Nanobody variants against a stress-response A/B barrel protein

The target is a stress-response A/B barrel domain-containing protein from Tremellomycetes, or possibly one domain of it.

Target sequence: MGKIIHIVLWKLKGNHEVAKEAISALYKVPGAESMKLGPPLIDARAKGFNWGLYSVFSSSEALQKYAVSEEHVKVVENNVKPNIEDILAYDFELDA

Starting nanobody binder, numbered sequentially along the chain: EVQLVESGGGLVQAGGSLRLSCVASGIIVSKSWLAWYRQPPGNERDWVATIVRDSTLYADSVKGRFTVSRDNAKNTLYLQMNSLEPEDTATYYCWDLVNPIWGQGTLVTVSS

Predicted structure:
């Protein structure tokens, strides 16, 4: 019943526009009900994180299956990890 | 920084058992989202099992034979593999889903 809000923040390295394009491959990974990438509204409050993901999953099990899926692992390994120097992930149950 | 080191692989006869270990540094295993994957020779990497908090999931091919567990004092993730089959032959890796880092792997060979 409880949807999961999956938030990930990154500190991009290298050419930031190249990094953002590479990370956009996440939109092609199935499993989320919705997914959005975007910059911080206020850089000064973001503690150096400069790109973010907001996504919604129908359940904890749906998030787990997404996370371990080969599609997700390939995107993380090939597109995300090479373009980031730090990551913060924060997941919570909506309306819990 | 964050490192994952797998061990415990080896040669075992079909029907046998092995316990794999993944020793972590830079993260706390009991608070992490970790998974076991395996890569059979000449094949792509396959998901085996995952553990987060009190939740575990297993691939259908290993259910009832493999068990994932943790030792918080040793900051170590385990994979207990029972009733091993030749099809379980692979290099086994642990993976941190939160800090997307692979270990170097440990080879398991199951002879018939």
């Amino acid at each position: 019943m409880g949807k999961i809000i999956h938030i990930v923040l990154w500190k991009l390295k290298g050419n930031h526009e190249v990094a953002k394009e590479a990370i956009s491959a996440l939109y092609k990974v199935p499993g989320a009900e919705s997914m959005k990438l975007g910059p911080p509204l206020i850089d000064a409050r973001a503690k150096g994180f400069n790109w973010g993901l907001y996504s919604v999953f129908s359940s904890s099990e749906a998030l787990q299956k997404y996370a371990v899926s080969e599609e997700h692992v390939k995107v993380v390994e090939n597109n995300v990890k090479p373009n980031i120097e730090d990551i913060l992930a924060y997941d919570f149950e909506l309306d819990a | 920084e964050v490192q994952l080191v797998e061990s415990g692989g080896g040669l075992v006869q079909a029907g046998g058992s092995l316990r794999l270990s993944c020793v972590a540094s830079g993260i706390i295993v009991s608070k992490s989202w970790l998974a076991w994957y395996r890569q059979p020779p000449g094949n792509e990497r396959d998901w085996v099992a995952t553990i987060v908090r009190d939740s575990t999931l297993y691939a259908d091919s290993v259910k009832g034979r493999f068990t994932v567990s943790r030792d918080n004092a040793k900051n170590t993730l385990y994979l207990q593999m029972n009733s091993l089959e030749p099809e379980d032959t692979a290099t086994y890796y642990c993976w941190d889903l939160v800090n997307p880092i692979w270990g170097q792997g440990t080879l398991v060979t199951v002879s018939s």

Every complex described here is a model, and every binding outcome is predicted from such models rather than measured.

The first variant combines S55E in CDR2 with L97F in CDR3, and its predicted affinity is about the same as the start's. Binder Glu55 keeps the serine's hydrogen bond to target Gln64 and adds one to Ser60. Phe97 covers target Val68 as well as Ala67, which the leucine already touched. Elsewhere, binder Trp95 gains target Val73 and binder Val52 leaves Gln64. The added contacts bring no net benefit, so the start remains the best design so far.

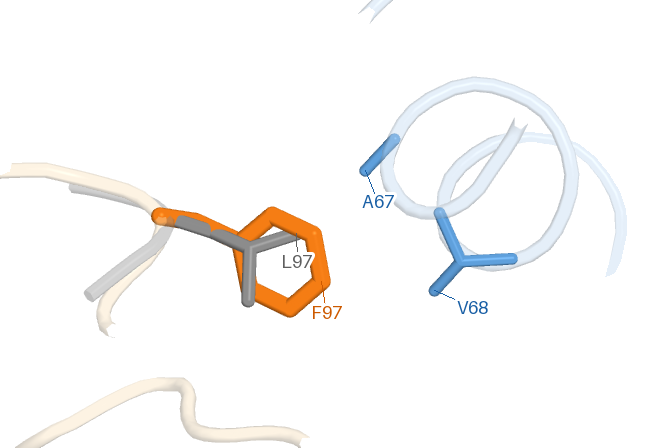
L97F beside target Ala67 and Val68, with the old side chain in gray, the new one in orange and target residues in blue. Dashes in these pictures mark polar contacts in a single prediction; only those that persist from model to model count as bonds in the text.

W33L in CDR1 with T50L in CDR2 gives a poorer predicted binder. In the start, binder Trp33 lies across Leu63, Gln64 and Ala67 of a target helix, and Thr50 touches Val68. The variant has no reliably modeled placement, so its contacts are unknown. Leucine may be too small to replace the broad indole ring, but either edit could be responsible.

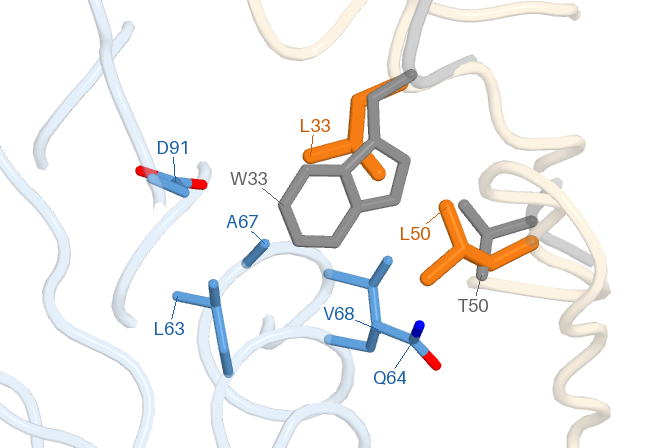
T50L and W33L with target Leu63, Gln64, Ala67, Val68 and Asp91.

The pairing of T50Y with V98P in CDR3 is disfavored by the calculation. Binder Thr50 sits against target Val68, while Val98 only grazes Ile87 on a target strand. The model cannot place this variant with confidence. Tyrosine might crowd the helix, or proline might constrain the loop unsuitably, and the two possibilities cannot be separated.

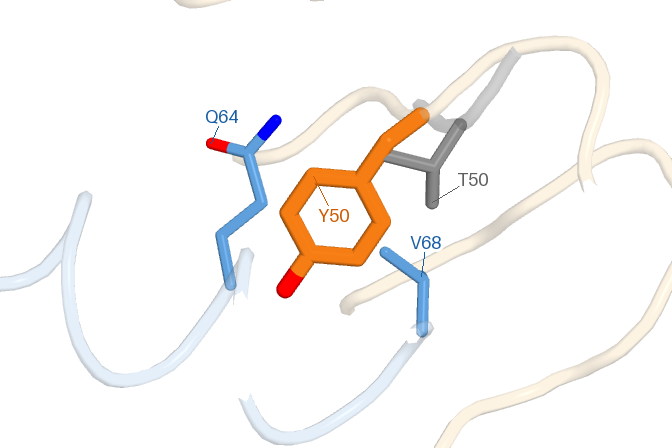
T50Y with target Gln64 and Val68.

With L97F and I101L, both in CDR3, the ranking is essentially unchanged. Binder Phe97 again spans target Ala67 and Val68, and Trp95 again picks up Val73. Leu101, like the isoleucine before it, only brushes target Lys81. A larger hydrophobic side chain seems to be tolerated at binder position 97 without offering an advantage. Neither edit is kept.

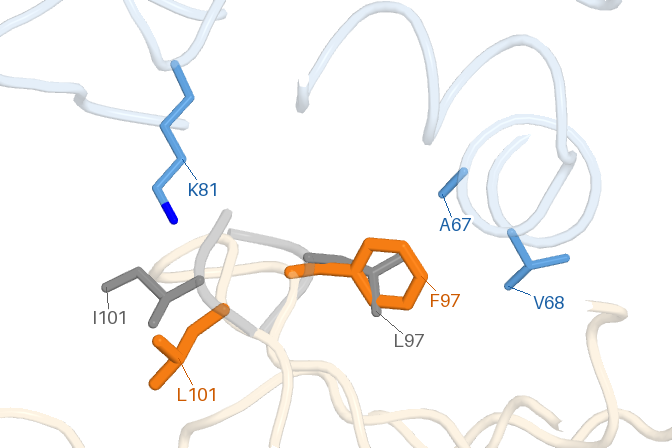
L97F and I101L with target Ala67, Val68 and Lys81.

W33I on its own ranks worse than the start, and the resulting complex is too uncertain to describe. Isoleucine is hydrophobic, but it is short and branched close to the backbone. It probably cannot cover the stretch of target Leu63, Gln64 and Ala67 that the flat tryptophan covers, which suggests that hydrophobicity alone is insufficient here.

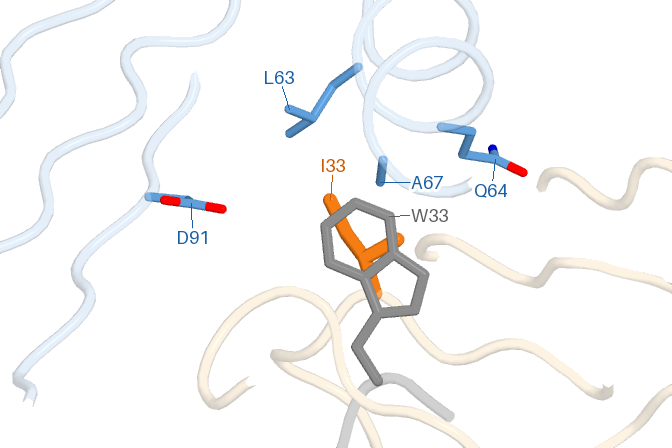
W33I with target Leu63, Gln64, Ala67 and Asp91.

Predicted affinity is lower for W33M combined with L57N in CDR2. The original binder residues Trp33 and Leu57 both rest against target Gln64, and no dependable binding arrangement emerges once they are replaced. Flexible methionine and small, polar asparagine each offer less nonpolar surface. The result fits a need for tryptophan at position 33, although L57N may contribute.

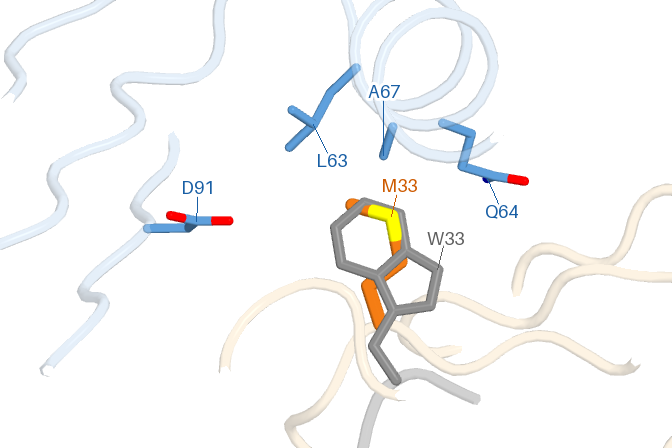
W33M with target Leu63, Gln64, Ala67 and Asp91.

The single edit S55N yields a poorer predicted binder. Binder Ser55 hydrogen-bonds to target Gln64, and asparagine could in principle do the same, but the variant's position on the target is unresolved. Since the larger glutamate was tolerated here alongside L97F, size is an unlikely cause. The contacts do not explain this result.

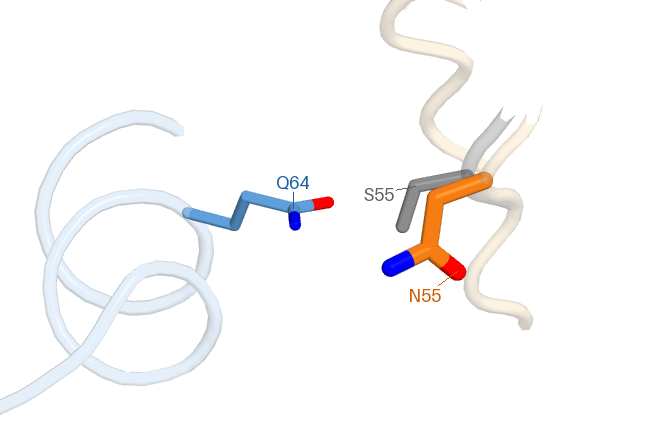
S55N near target Gln64, with the variant laid onto the earlier design's pose.

P100N in CDR3 is disfavored by the calculation. Binder Pro100 presses its ring against target Val76 and makes a backbone hydrogen bond to Lys81. With asparagine, the model finds no trustworthy fit. A polar amide is a poor partner for valine, so the loss of a nonpolar contact is a plausible reason.

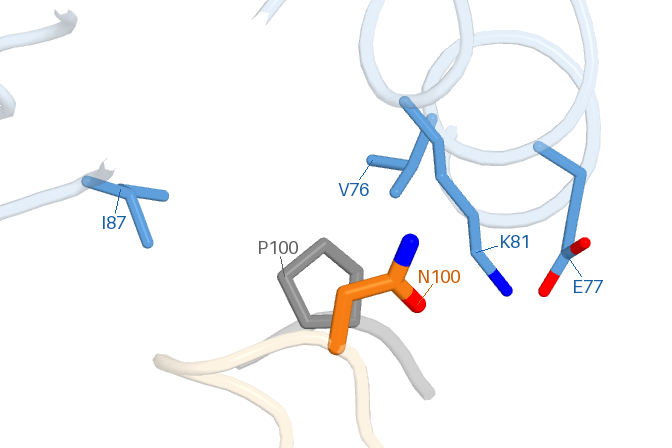
P100N with target Val76, Glu77, Lys81 and Ile87.

L57F together with P100F ranks better than the start. Binder Phe57 keeps the leucine's contact with target Gln64 and extends to Glu61. Phe100 preserves the proline's Val76 contact and backbone hydrogen bond to Lys81, while also lying against Lys81 and Ile87. Target Gln64 now hydrogen-bonds to binder Thr50 instead of Ser55 and loses touch with Val52. Both rings probably bury more surface, though neither can be credited alone. This variant becomes the best design so far.

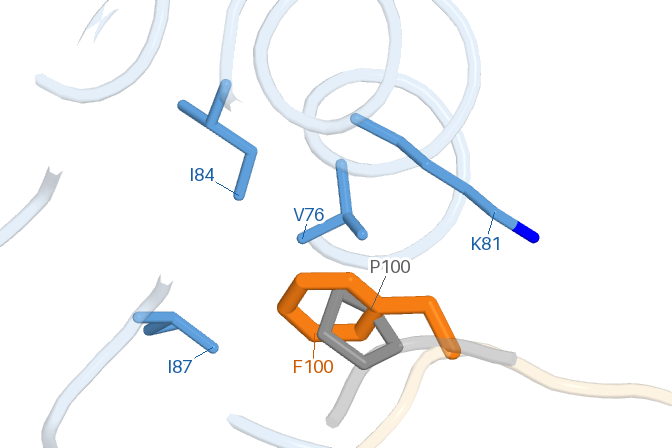
P100F with target Val76, Lys81, Ile84 and Ile87.

Adding W95T in CDR3 makes a far better predicted binder. In the best design so far, binder Trp95 only skims target Glu77, and the threonine replacing it has no persistent target contact. The changes appear in its neighbors: Leu97 shifts from target Ala67 to Val68, Val98 settles on Ile87 and Ala89, and Phe100 gives up its side-chain contacts with Lys81 and Ile87. Removing a bulky, little-used ring may let the loop seat more comfortably. The edit is carried forward.

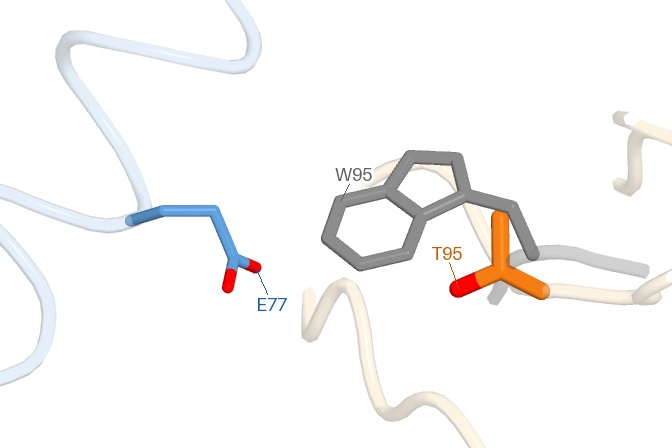
W95T with target Glu77.

With V98L and N99Y in CDR3, predicted affinity is higher. Binder Leu98 stays on target Ile87 but loses the valine's contact with Ala89. Tyr99 trades the asparagine's backbone hydrogen bond to target Lys81 for contact with Ile87, and binder Phe57 leaves Glu61. Enclosing the nonpolar Ile87 between a leucine and an aromatic ring plausibly outweighs these losses, though the share of each edit is unknown. Both join the best design so far.

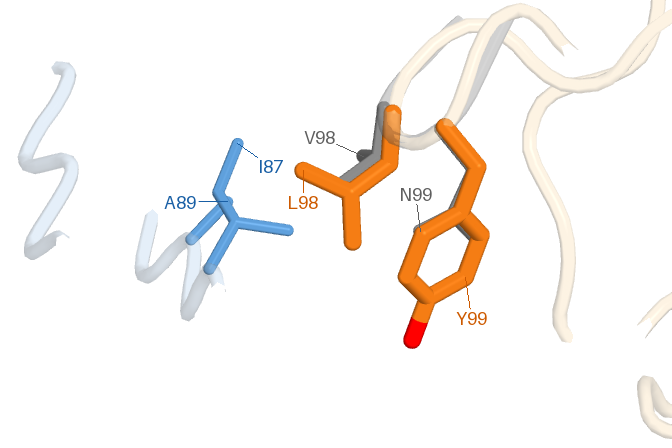
V98L and N99Y with target Ile87 and Ala89.

The variant carrying W33F and L97N ranks worse than the best design so far. Binder Trp33 by now donates a hydrogen bond to target Gln64 as well as covering Leu63, Gln64 and Ala67. Phe33 touches Gln64, Ala67 and Val68, but misses Leu63 and cannot make that bond. Asn97 abandons the leucine's contact with target Val68 and only grazes Ala67 and His72. Either loss could matter, and the return of binder Phe57 to Glu61 does not compensate.

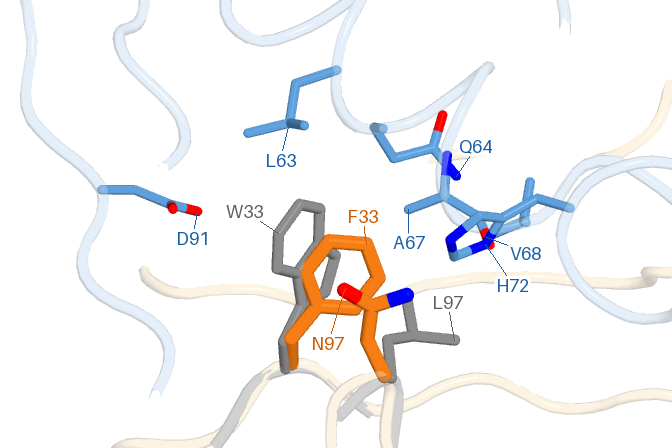
W33F and L97N with target Leu63, Gln64, Ala67, Val68, His72 and Asp91.

L98F with Y99N is strongly disfavored by the calculation. Binder Phe98 sits on target Ala89 instead of Ile87, and Asn99 recovers the backbone hydrogen bond to Lys81 while giving up the tyrosine's Ile87 contact. Binder Trp33 also loses target Ala67. Neither edited residue now covers Ile87, which likely costs more than the hydrogen bond returns.

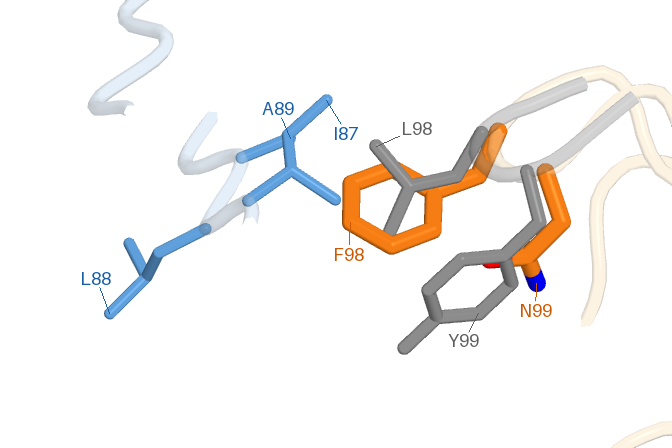
L98F and Y99N with target Ile87, Leu88 and Ala89.

Combining W33F with F100S gives a much poorer predicted binder. In the best design so far, binder Phe100 nestles against target His72, Val73 and Val76, whereas Ser100 retains only the backbone hydrogen bond to Lys81. Phe33 holds on to target Ala67 alone. Binder Tyr37, in the framework, also loses Val73, and Leu97 loses Val68. Shrinking both aromatic side chains appears to loosen the fit along the helical surface.

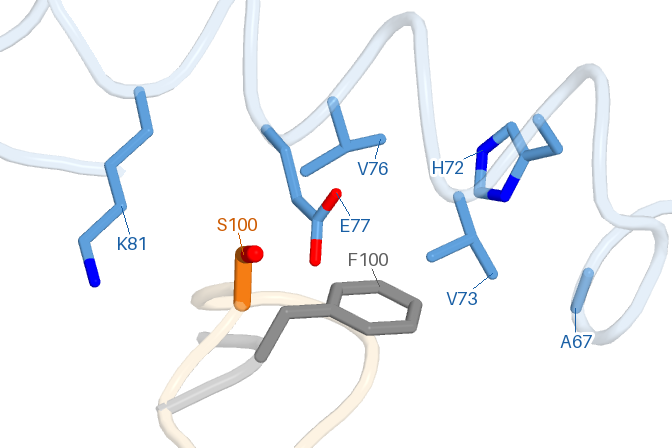
F100S with target Ala67, His72, Val73, Val76, Glu77 and Lys81.

T95W, which restores the original residue, lowers predicted affinity. Binder Trp95 reaches target Val73, where threonine had no lasting contact. However, Leu97 slides from target Val68 back to Ala67, and Phe100 leaves His72 for Lys81 and Ile87. This largely reverses the earlier rearrangement and supports the inference that bulk at position 95 displaces the rest of CDR3.

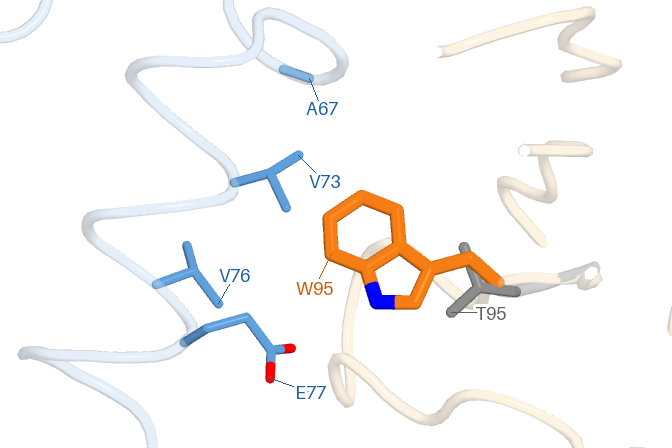
T95W with target Ala67, Val73, Val76 and Glu77.

A variant with L97N and F100S ranks far worse. Binder Asn97 touches target Ala67 and hydrogen-bonds to its backbone, but leaves Val68. Ser100 stays by Val76 and Lys81 and keeps the backbone bond, yet loses His72 and Val73. Binder Trp33 loses Ala67 and its Gln64 hydrogen bond, and Tyr37 loses Val73, while new contacts form with target His6, Ser60 and Glu61. Small polar side chains seem unable to replace the nonpolar cover on the target's valines.

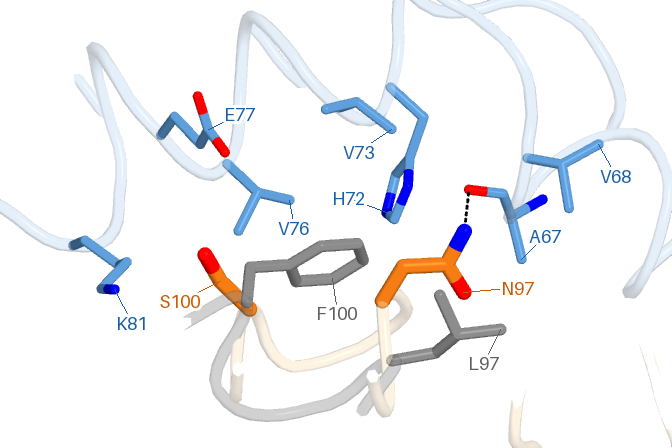
F100S and L97N with target Ala67, Val68, His72, Val73, Val76, Glu77 and Lys81.

W33F alone is a poorer predicted binder than the best design so far. Binder Phe33 keeps target Gln64 and Ala67 but loses Leu63 and the hydrogen bond to Gln64, while Phe57 regains Glu61. Tryptophan's reach and ring NH probably both help. The drop is smaller than when F100S accompanied this edit, which points to a separate contribution from binder Phe100.

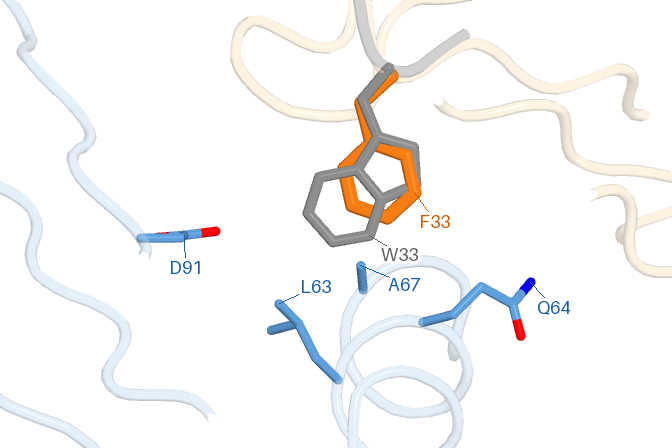
W33F with target Leu63, Gln64, Ala67 and Asp91.

Predicted affinity is much lower with Y99G. Binder Gly99 makes a backbone hydrogen bond to target Lys81 but has no side chain to lay against Ile87. Binder Trp33 slips from Gln64 and Ala67 toward Ser60, and neither a new salt bridge from binder Arg53 to target Glu93 nor the return of Phe57 to Glu61 offsets the losses. This single edit shows that the prediction depends on Tyr99, probably for covering Ile87 and perhaps for steadying the loop.

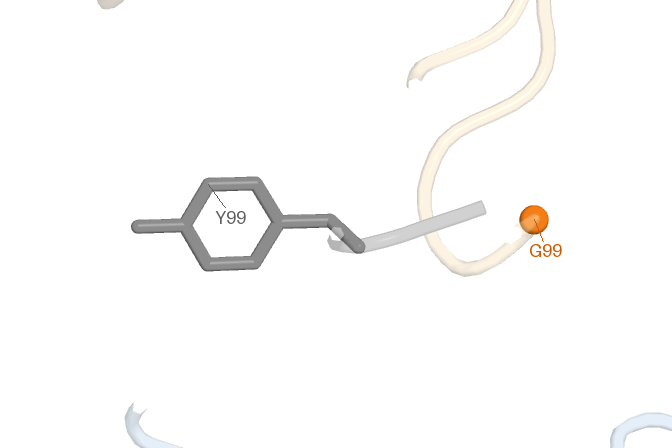
Y99G, with the old binder laid onto the new pose and no target residue close enough to be drawn.

The best design overall carries L57F, W95T, V98L, N99Y and P100F. It is a far better predicted binder than the start, and its interface is modeled with confidence.

Final sequence: EVQLVESGGGLVQAGGSLRLSCVASGIIVSKSWLAWYRQPPGNERDWVATIVRDSTFYADSVKGRFTVSRDNAKNTLYLQMNSLEPEDTATYYCTDLLYFIWGQGTLVTVSS

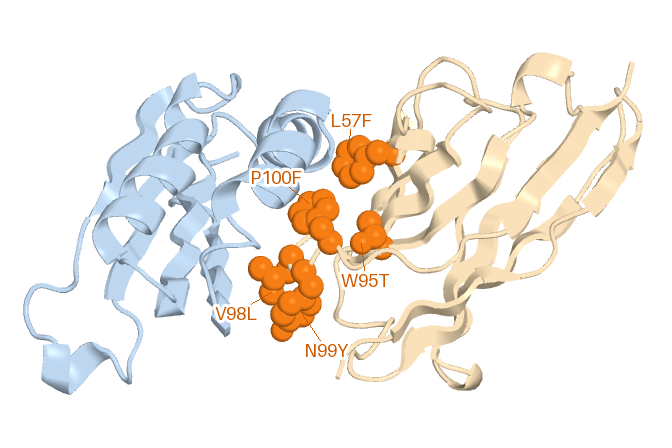
The whole final complex, with the target in pale blue, the binder in pale orange and side chains that differ from the start as orange spheres.

The predictions favor a binder that covers the target's helical surface and nearby Ile87 with aromatic and nonpolar side chains. Tryptophan is preferred at binder position 33, where it spans target Leu63, Gln64 and Ala67 and hydrogen-bonds to Gln64, with Thr50 and Phe57 also meeting that glutamine. In CDR3, the favored pattern is leucine at 97 on target Val68, leucine and tyrosine at 98 and 99 on Ile87, and phenylalanine at 100 against His72, Val73 and Val76, with a backbone bond to Lys81. Position 95 does better with a small threonine, apparently because it leaves the loop room.

The binder's framework supplies further modeled contacts, though no edit tests them. Tyr37 and Trp47 lie against target Val68, Tyr37 also touches Val73 and bonds to the Val68 backbone, and Trp102 hydrogen-bonds to Glu77. Binder Glu44 forms a salt bridge with target Lys74 but sits near the like-charged Glu70.

The calculations argue against smaller side chains at binder position 33, asparagine at 55, tryptophan at 95 and small polar residues at 100, and against uncovering target Ile87 in exchange for a backbone hydrogen bond.